Reviewing a minibinder against a Paenibacillus DUF1080 protein

A lone tryptophan sits in a loop of the binding site on this target, a DUF1080 domain-containing protein from an unclassified Paenibacillus. Most of the site consisted of strands, which a 74-residue minibinder joined through backbone hydrogen bonds. All structures and binding outcomes here were computed, and none was measured.

Target sequence: MKADSFDSGGYAGIGLDARYQDANNYYNFQYYKLTGQLKIQKKAGGVLTTLSSKNYAWTTGTWYTMKAVVNGSNLEFWVNGNLELTASDSSISSGQIGLNAHRSSAKFDDVVVQ

Starting binder, the first incumbent: MKRYRDIYIDSELPNGDTVIIKLRDKEITVKYSEDNGKEIDLNGIKLKVELDEDGNVSLIFDDSEEEEEEEEEE

The two are predicted to dock like this:
């Protein structure tokens, strides 16, 4: 994925959704511009929780390969072949896969669902 | 295994309450106030558009393959 631009206020992100059931129940794996962080988040029963985060030097206009692994309660966020974040959570057991853009212009290519 | 290419989402606030979604040579415009939860068909790929008040856009792959491991973008 590549973020061509983020909203000037910085409340912007790019990432992936997993086990997406509805707008109140999903996992999210993103880079968030305001904080300059990679994040693993969940929304469970409408309550947003950050499960893991770390600072990450993201360059706008650069292609990044993101991979979200969800296996049982194990959550992994890989960027450019490196494991950047892990978390453990059992709140959400199933659902669909998605692409996420928050107040950004984002390109996604070579998206693999397996 | 499914592979998708050339997906573009423009969800910046300067576009007002509209979001532009492009898959290869096909483009649609959706409005937050009217099109939340809308199913779209982009080149035979069925997607659900989930929008919120904060400008989040999620394109949900609406197919029969419900694998919990995934996914990657470039």
């Amino acid at each position: 994925m590549k973020a061509d631009s983020f909203d000037s206020g910085g409340y912007a992100g790019i990432g992936l959704d997993a086990r997406y059931q509805d707008a109140n129940n999903y996992y999210n794996f993103q880079y968030y511009k305001l904080t300059g962080q990679l994040k693993i988040q969940k929304k469970a029963g409408g309550v947003l929780t950050t499960l893991s985060s770390k600072n990450y030097a993201w360059t706008t206009g650069t292609w990044y390969t993101m991979k979200a692994v969800v296996n049982g309660s194990n959550l992994e966020f890989w960027v450019n072949g490196n494991l950047e974040l892990t978390a453990s959570d059992s709140s959400i057991s199933s659902g669909q896969i998605g692409l996420n853009a928050h107040r950004s212009s984002a390109k996604f290519d070579d998206v693999v669902v397996q | 295994m499914k592979r998708y290419r050339d997906i573009y989402i423009d969800s910046e606030l300067p576009n007002g309450d509209t979001v532009i979604i492009k898959l290869r040579d096909k483009e649609i415009t959706v409005k937050y106030s009217e099109d939340n939860g809308k199913e779209i068909d982009l080149n035979g790929i069925k997607l659900k558009v989930e929008l919120d008040e904060d400008g989040n856009v999620s394109l949900i792959f609406d197919d029969s393959e419900e694998e919990e491991e995934e996914e990657e973008e470039e």

The first mutant was Tyr8Phe + Ile60His. Binder Tyr8 lay along target Ser105, Ala106 and Lys107, and binder Ile60 against target Tyr20 and Gln96. Predicted binding was reduced. Phe8 kept the same neighbours and His60 added a hydrogen bond to target Asp17, but binder Asp10 and Glu12 lost theirs to target Ser105. Neither replacement could be blamed alone.

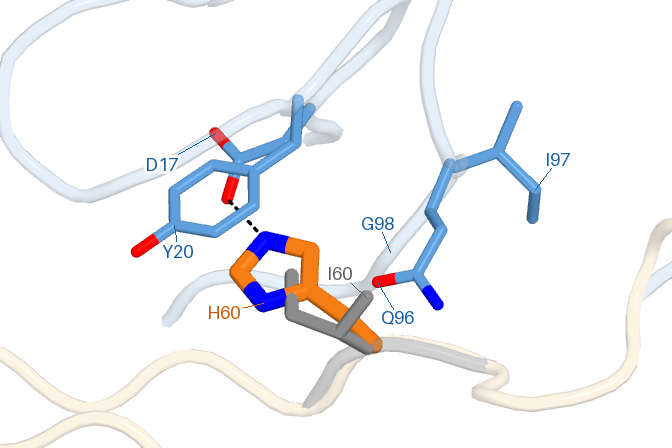
Ile60His, with the old side chain gray, the new one orange, and target Asp17, Tyr20 and Gln96 blue. Here and below, any dashes link polar atoms that lie close in one sampled model; the description keeps to bonds found in a majority of the models.

Tyr4Leu + Ile9Val shrank two strand residues, the first touching target Val111 and Val113, the second target Ala101 and Phe108. Predicted binding was unchanged. Leu4 retained only backbone bonds, while Val9 preserved the isoleucine's contacts, suggesting that neither needed its full bulk.

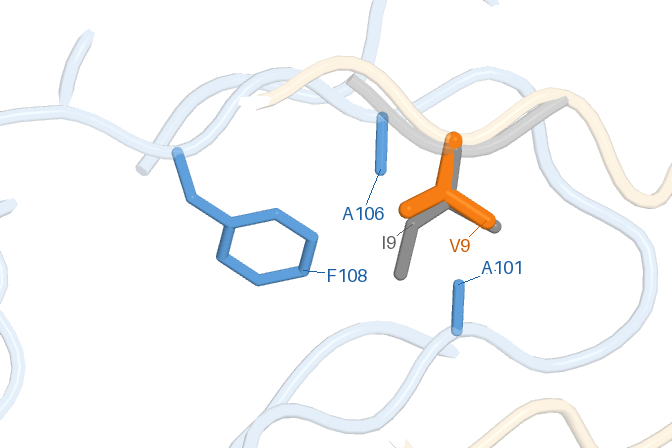
Ile9Val beside target Ala101, Ala106 and Phe108.

In Glu12Lys + Glu50Ala + Glu65Ala, the first glutamate had hydrogen-bonded to target Ser5 and Ser105, the second touched target Tyr20, and the third had no lasting partner. The mutant matched the incumbent in silico. Lys12 kept the Ser5 bond and Ala50 still reached Tyr20, so these negative charges seemed dispensable.

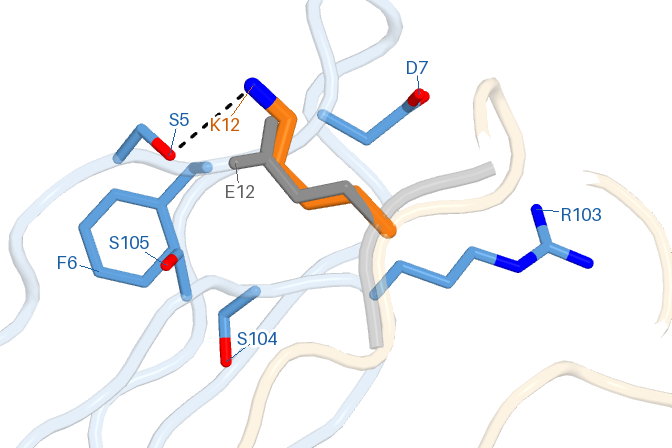
Glu12Lys near target Ser5, Phe6, Arg103 and Ser104.

Tyr8Glu + Glu67Leu replaced the ring lying along target Ser105 to Lys107 and an unengaged loop glutamate. Predicted binding held level. Glu8 touched only Lys107, and Leu67 reached target Val113, so gains and losses may have cancelled.

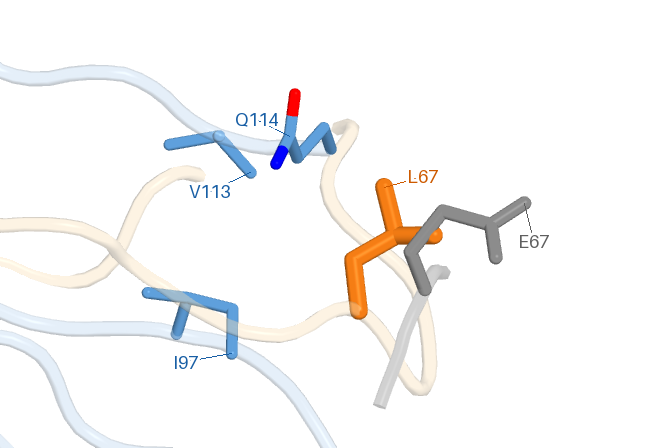
Glu67Leu near target Ile97, Val113 and Gln114.

Tyr8Leu + Ser11Val + Ser58Asn altered the same tyrosine and two serines, which hydrogen-bonded respectively to the target backbone at Arg103 and Ser104 and to target Asp17 and Asn100. There was no change in predicted binding. Leu8 touched target Trp63 and Lys107, Val11 met target Ala101, and Asn58 kept the Asn100 bond. Nonpolar contact perhaps offset the lost hydrogen bonds.

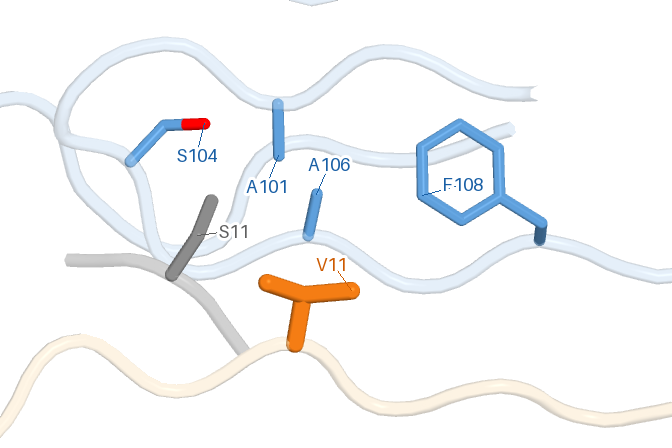
Ser11Val near target Ala101, Ser104 and Ala106, with the old binder overlaid on the new pose.

Glu12Arg + Glu50His revisited the glutamates facing target Ser5 and Ser105, and target Tyr20. The mutant tied the incumbent in silico. Arg12 still bonded to Ser5 and His50 touched Tyr20, again implying little preference for charge.

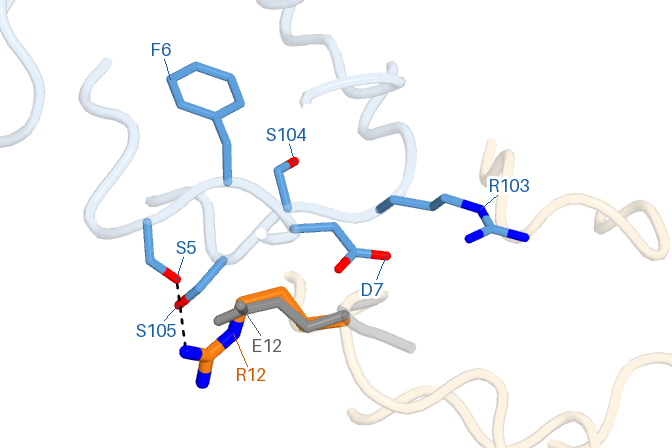
Glu12Arg near target Ser5, Ser104 and Ser105.

Glu69Asp + Glu71Asp shortened two residues in the binder's acidic C-terminal strand, where Glu69 grazed target Val70, Ile97 and Gln114, and Glu71 rested on Ile97. Predicted binding stayed the same. Both aspartates made only glancing contact, so the strand probably remained loosely attached.

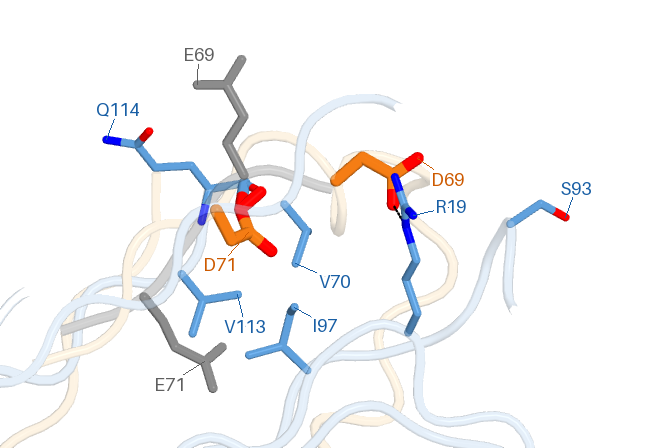
Glu69Asp + Glu71Asp near target Val70, Ile97 and Val113, with the old binder overlaid on the new pose.

Phe61Ile removed a ring that covered target Ile97, Gly98, Leu99, Val111 and Val113. Predicted binding was unchanged. Ile61 kept only a backbone bond to Ile97, and the contacts did not explain why losing so much packing cost nothing.

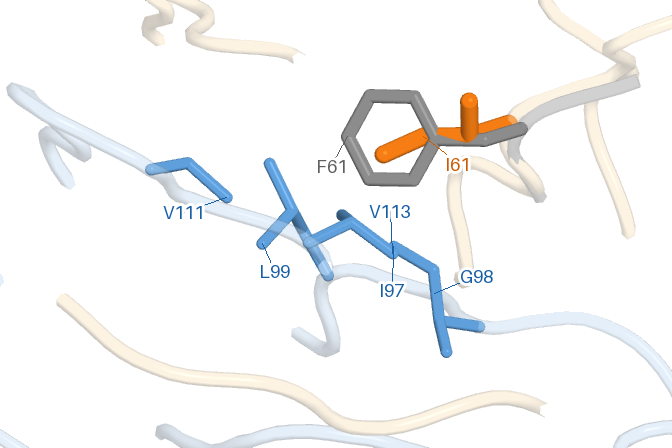
Phe61Ile beside target Ile97, Leu99, Val111 and Val113.

Glu68Leu + Glu73Asp + Glu74Lys altered the binder's tail, where only Glu73 of the three brushed the target, at Thr65, Met66 and Asp110. The mutant drew level in silico. Asp73 hydrogen-bonded to Thr65 and paired with the Asp110 backbone, while Lys74 touched target Trp63. Repulsion between Asp73 and Asp110 may have offset those gains.

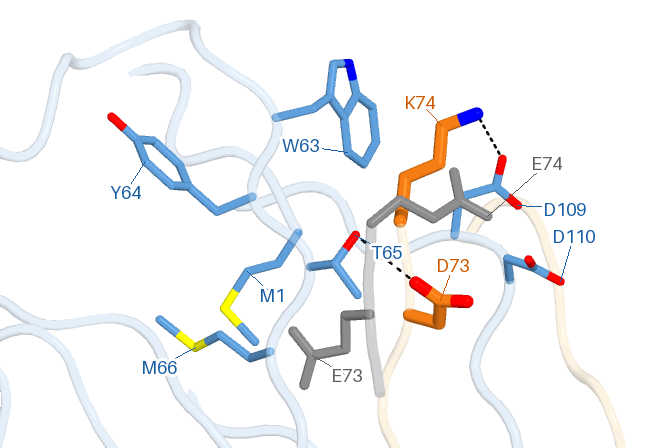
Glu73Asp + Glu74Lys near target Trp63, Thr65 and Asp110.

Glu74Phe put a ring at the binder's unattached end. Predicted binding did not move. The phenylalanine found no stable partner either, so hydrophobicity there apparently offered nothing by itself.

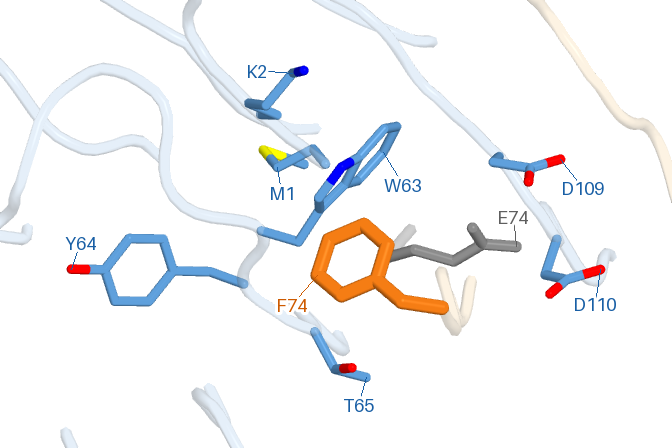
Glu74Phe with target Trp63, Tyr64 and Thr65.

Leu13Phe + Val57Ile + Glu74Leu changed a loop leucine touching target Asp7 and Arg103, a strand valine bonded by its backbone to target Asn100 and Ala101, and the free terminus. Again predicted binding was unchanged. Ile57 added packing against Ala101 while Phe13 and Leu74 stayed unengaged, plausibly an even trade.

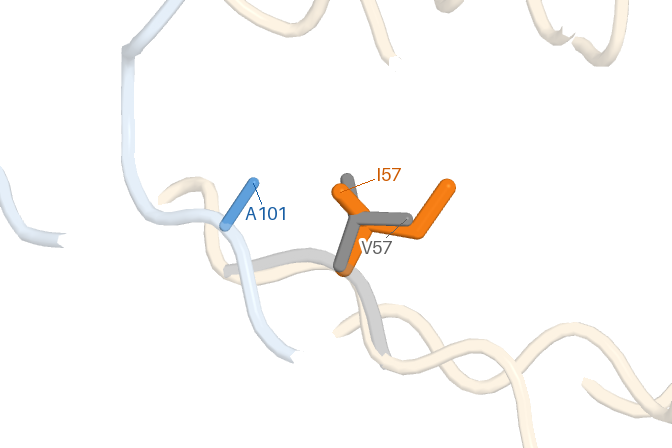
Val57Ile beside target Ala101.

Glu72Val + Glu74Gln replaced a glutamate that skimmed target Lys67 and Val112, along with the free terminal one. Predicted binding was improved, and this mutant became the incumbent. Val72 settled against target Met1 and Phe108, while Gln74 touched target Trp63 and Tyr64 and bonded to the Trp63 backbone. Valine suits both a strand and nonpolar neighbours, so it probably helped seat the tail, although its effect was not isolated.

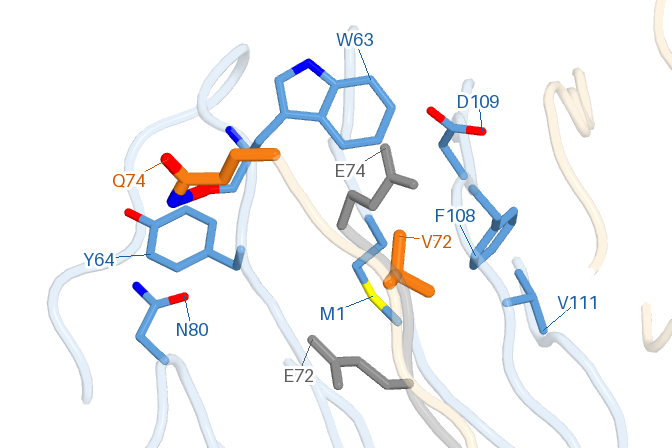
Glu72Val + Glu74Gln near target Met1, Trp63 and Phe108, with the old binder overlaid on the new pose.

Glu70Ile acted on the same strand, where the glutamate now lay against target Leu16 and Ile97. The mutant outperformed the incumbent by a wide margin in silico and took its place. Ile70 kept those neighbours, added target Val111 and Val113, and paired with the backbone of target Ala68. Burying a carboxylate among such residues is costly, and a branched hydrocarbon likely relieved that cost while filling the space.

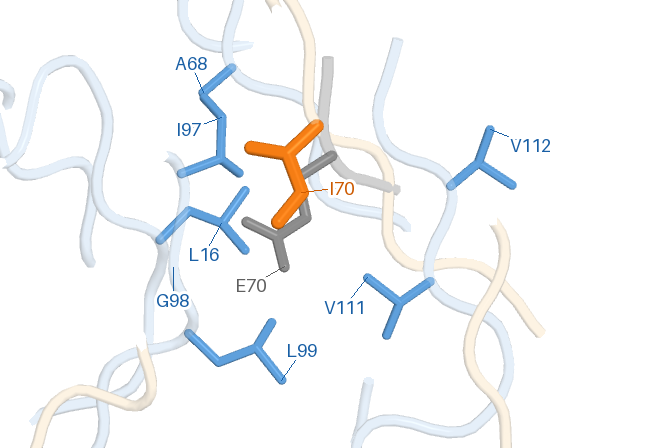
Glu70Ile among target Leu16, Ala68, Ile97 and Val111.

Lys2Leu + Asp6Ser + Phe61Leu changed residues whose backbones paired with target Val113, and with target Phe108 and Asp109, plus the ring spanning target Ile97 to Leu99, Val111 and Val113. Predicted binding was reduced. Leu2 kept its pairing, Ser6 bonded only to Asp109, and Leu61 touched only Ile97. Lost packing may have mattered, but the earlier tolerance of Phe61Ile left the cause uncertain.

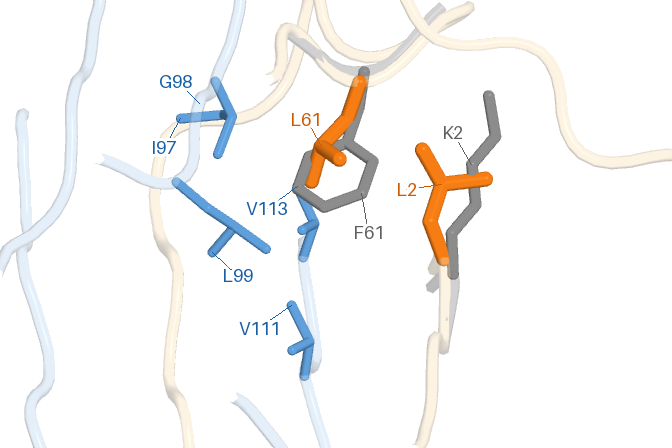
Lys2Leu + Phe61Leu, with target Ile97, Leu99, Val111 and Val113.

Asn56Leu + Phe61Tyr added a hydroxyl to that ring and replaced an asparagine that bonded to target Asn100 and touched target His102. Predicted binding fell sharply. Leu56 could not make the side-chain hydrogen bond, neighbouring binder Val57 lost its own to Asn100, and Tyr61 no longer reached target Gly98 or Val113. Either the missing bonds or a hydroxyl in nonpolar surroundings could have been responsible.

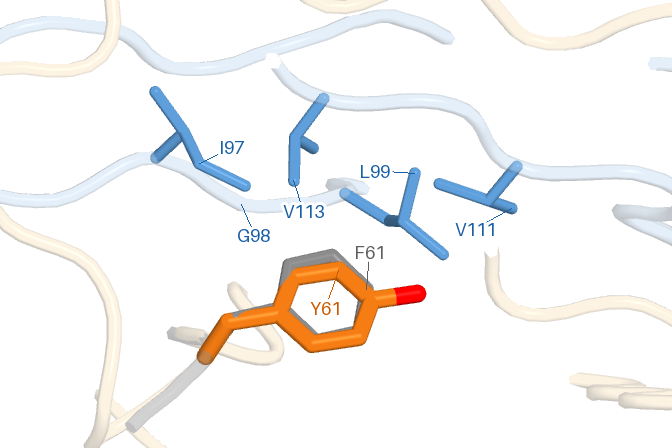
Phe61Tyr beside target Ile97, Leu99 and Val111.

In Tyr4Phe + Glu73Asp, the tyrosine had lain on target Val111 and Val113, while the glutamate touched target Thr65 and paired with the backbone of target Asp110. The mutant underperformed in silico. Phe4 kept the same contacts, and Asp73 bonded to Thr65 but brought its charge near Asp110. That repulsion, tolerated in an earlier combination, perhaps mattered more with the tail seated.

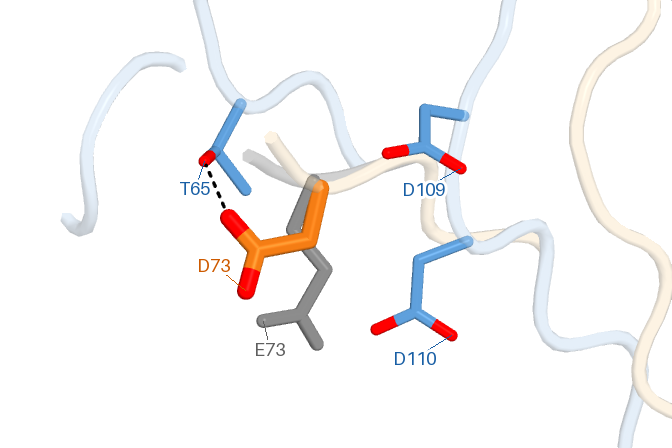
Glu73Asp near target Thr65, Asp109 and Asp110.

Leu13Asn + Glu66Asn + Glu73Ser replaced two loop residues then without stable partners, and the same glutamate beside target Thr65 and Asp110. With predicted binding improved, this became the incumbent. Asn13 remained free, Asn66 touched target Ser94 and bonded to the backbone of target Gly95, and Ser73 kept the glutamate's contacts without its charge. The new loop bonds and the neutral residue near Asp110 were both plausible contributors.

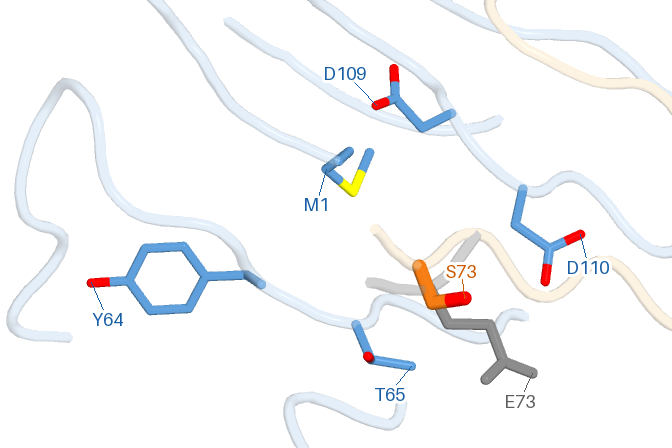
Glu73Ser near target Thr65, Asp109 and Asp110.

Asp10Ser + Glu50Val + Ser64Phe changed residues that hydrogen-bonded to the target at Ser105, Tyr20 and the Ile97 backbone, respectively. The mutant badly underperformed in silico. Ser10 kept its bond, but Val50 and Phe64 lost theirs, and the ring lay on target Val113 instead. Since position 50 had tolerated alanine and histidine earlier, bulk at 64 was the likelier, though unproven, cause.

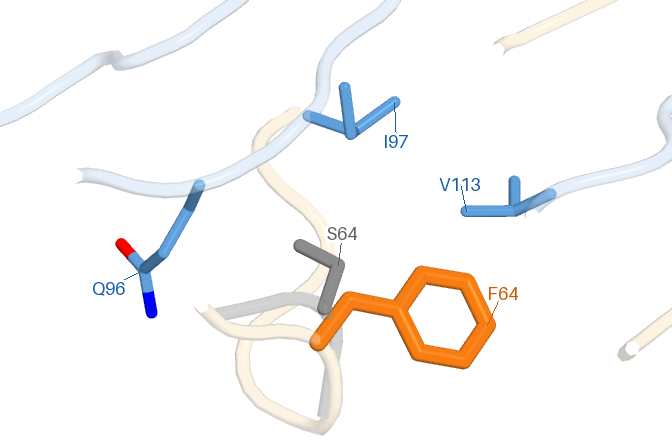
Ser64Phe near target Gln96, Ile97 and Val113.

Ile70Glu + Val72Glu + Gln74Glu restored the original glutamates. Ile70 and Val72 had together covered target Met1, Leu16, Ile97, Phe108, Val111 and Val113, and Gln74 touched target Trp63. Predicted binding was greatly reduced. None of the glutamates held a lasting contact, and binder Asn66 lost its backbone pairing with target Gly95, suggesting that the replaced residues had anchored the whole tail.

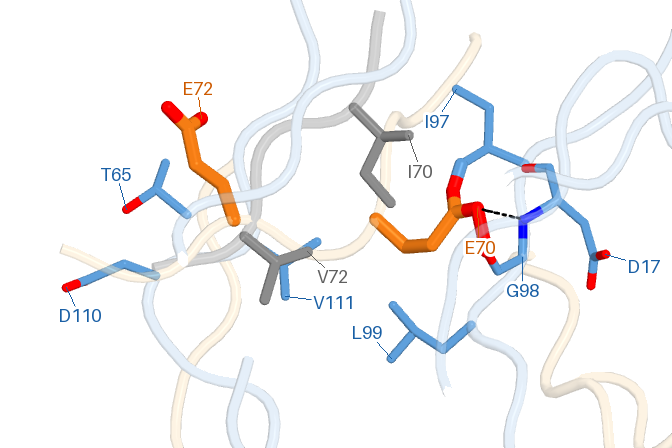
Ile70Glu + Val72Glu near target Ile97, Leu99 and Val111, with the old binder overlaid on the new pose.

The best design carried Leu13Asn + Glu66Asn + Glu70Ile + Glu72Val + Glu73Ser + Glu74Gln, and it far outperformed the starting binder in silico, with a confidently predicted interface.

Final binder: MKRYRDIYIDSENPNGDTVIIKLRDKEITVKYSEDNGKEIDLNGIKLKVELDEDGNVSLIFDDSENEEEIEVSQ

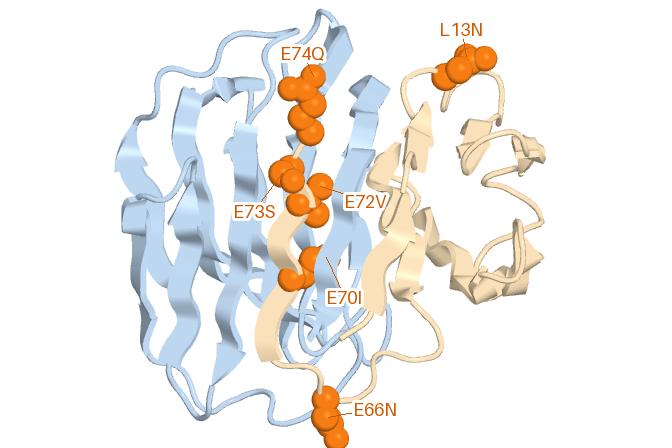
The final complex, with the target pale blue, the binder pale orange, and side chains that differ from the start as orange spheres.

The predictions favored a binder that paired with the target's strands and covered the nonpolar surface around target Leu16, Ile97, Phe108, Val111 and Val113. Isoleucine at binder position 70 had the clearest support, followed by valine at 72, and glutamate was best avoided at both. With less certainty, since they changed in groups, the predictions favored neutral polar residues at binder positions 66, 73 and 74, facing target Gly95, Asp110 and Trp63. They also favored keeping binder Asn56 for its hydrogen bond, a small polar residue at 64, and Phe61 once the tail was seated. Binder positions 8, 12 and 50 accepted varied side chains in the starting design. An acid beside target Asp110, a ring at binder position 64 and tyrosine at 61 each appeared in mutants with reduced predicted binding and warranted caution.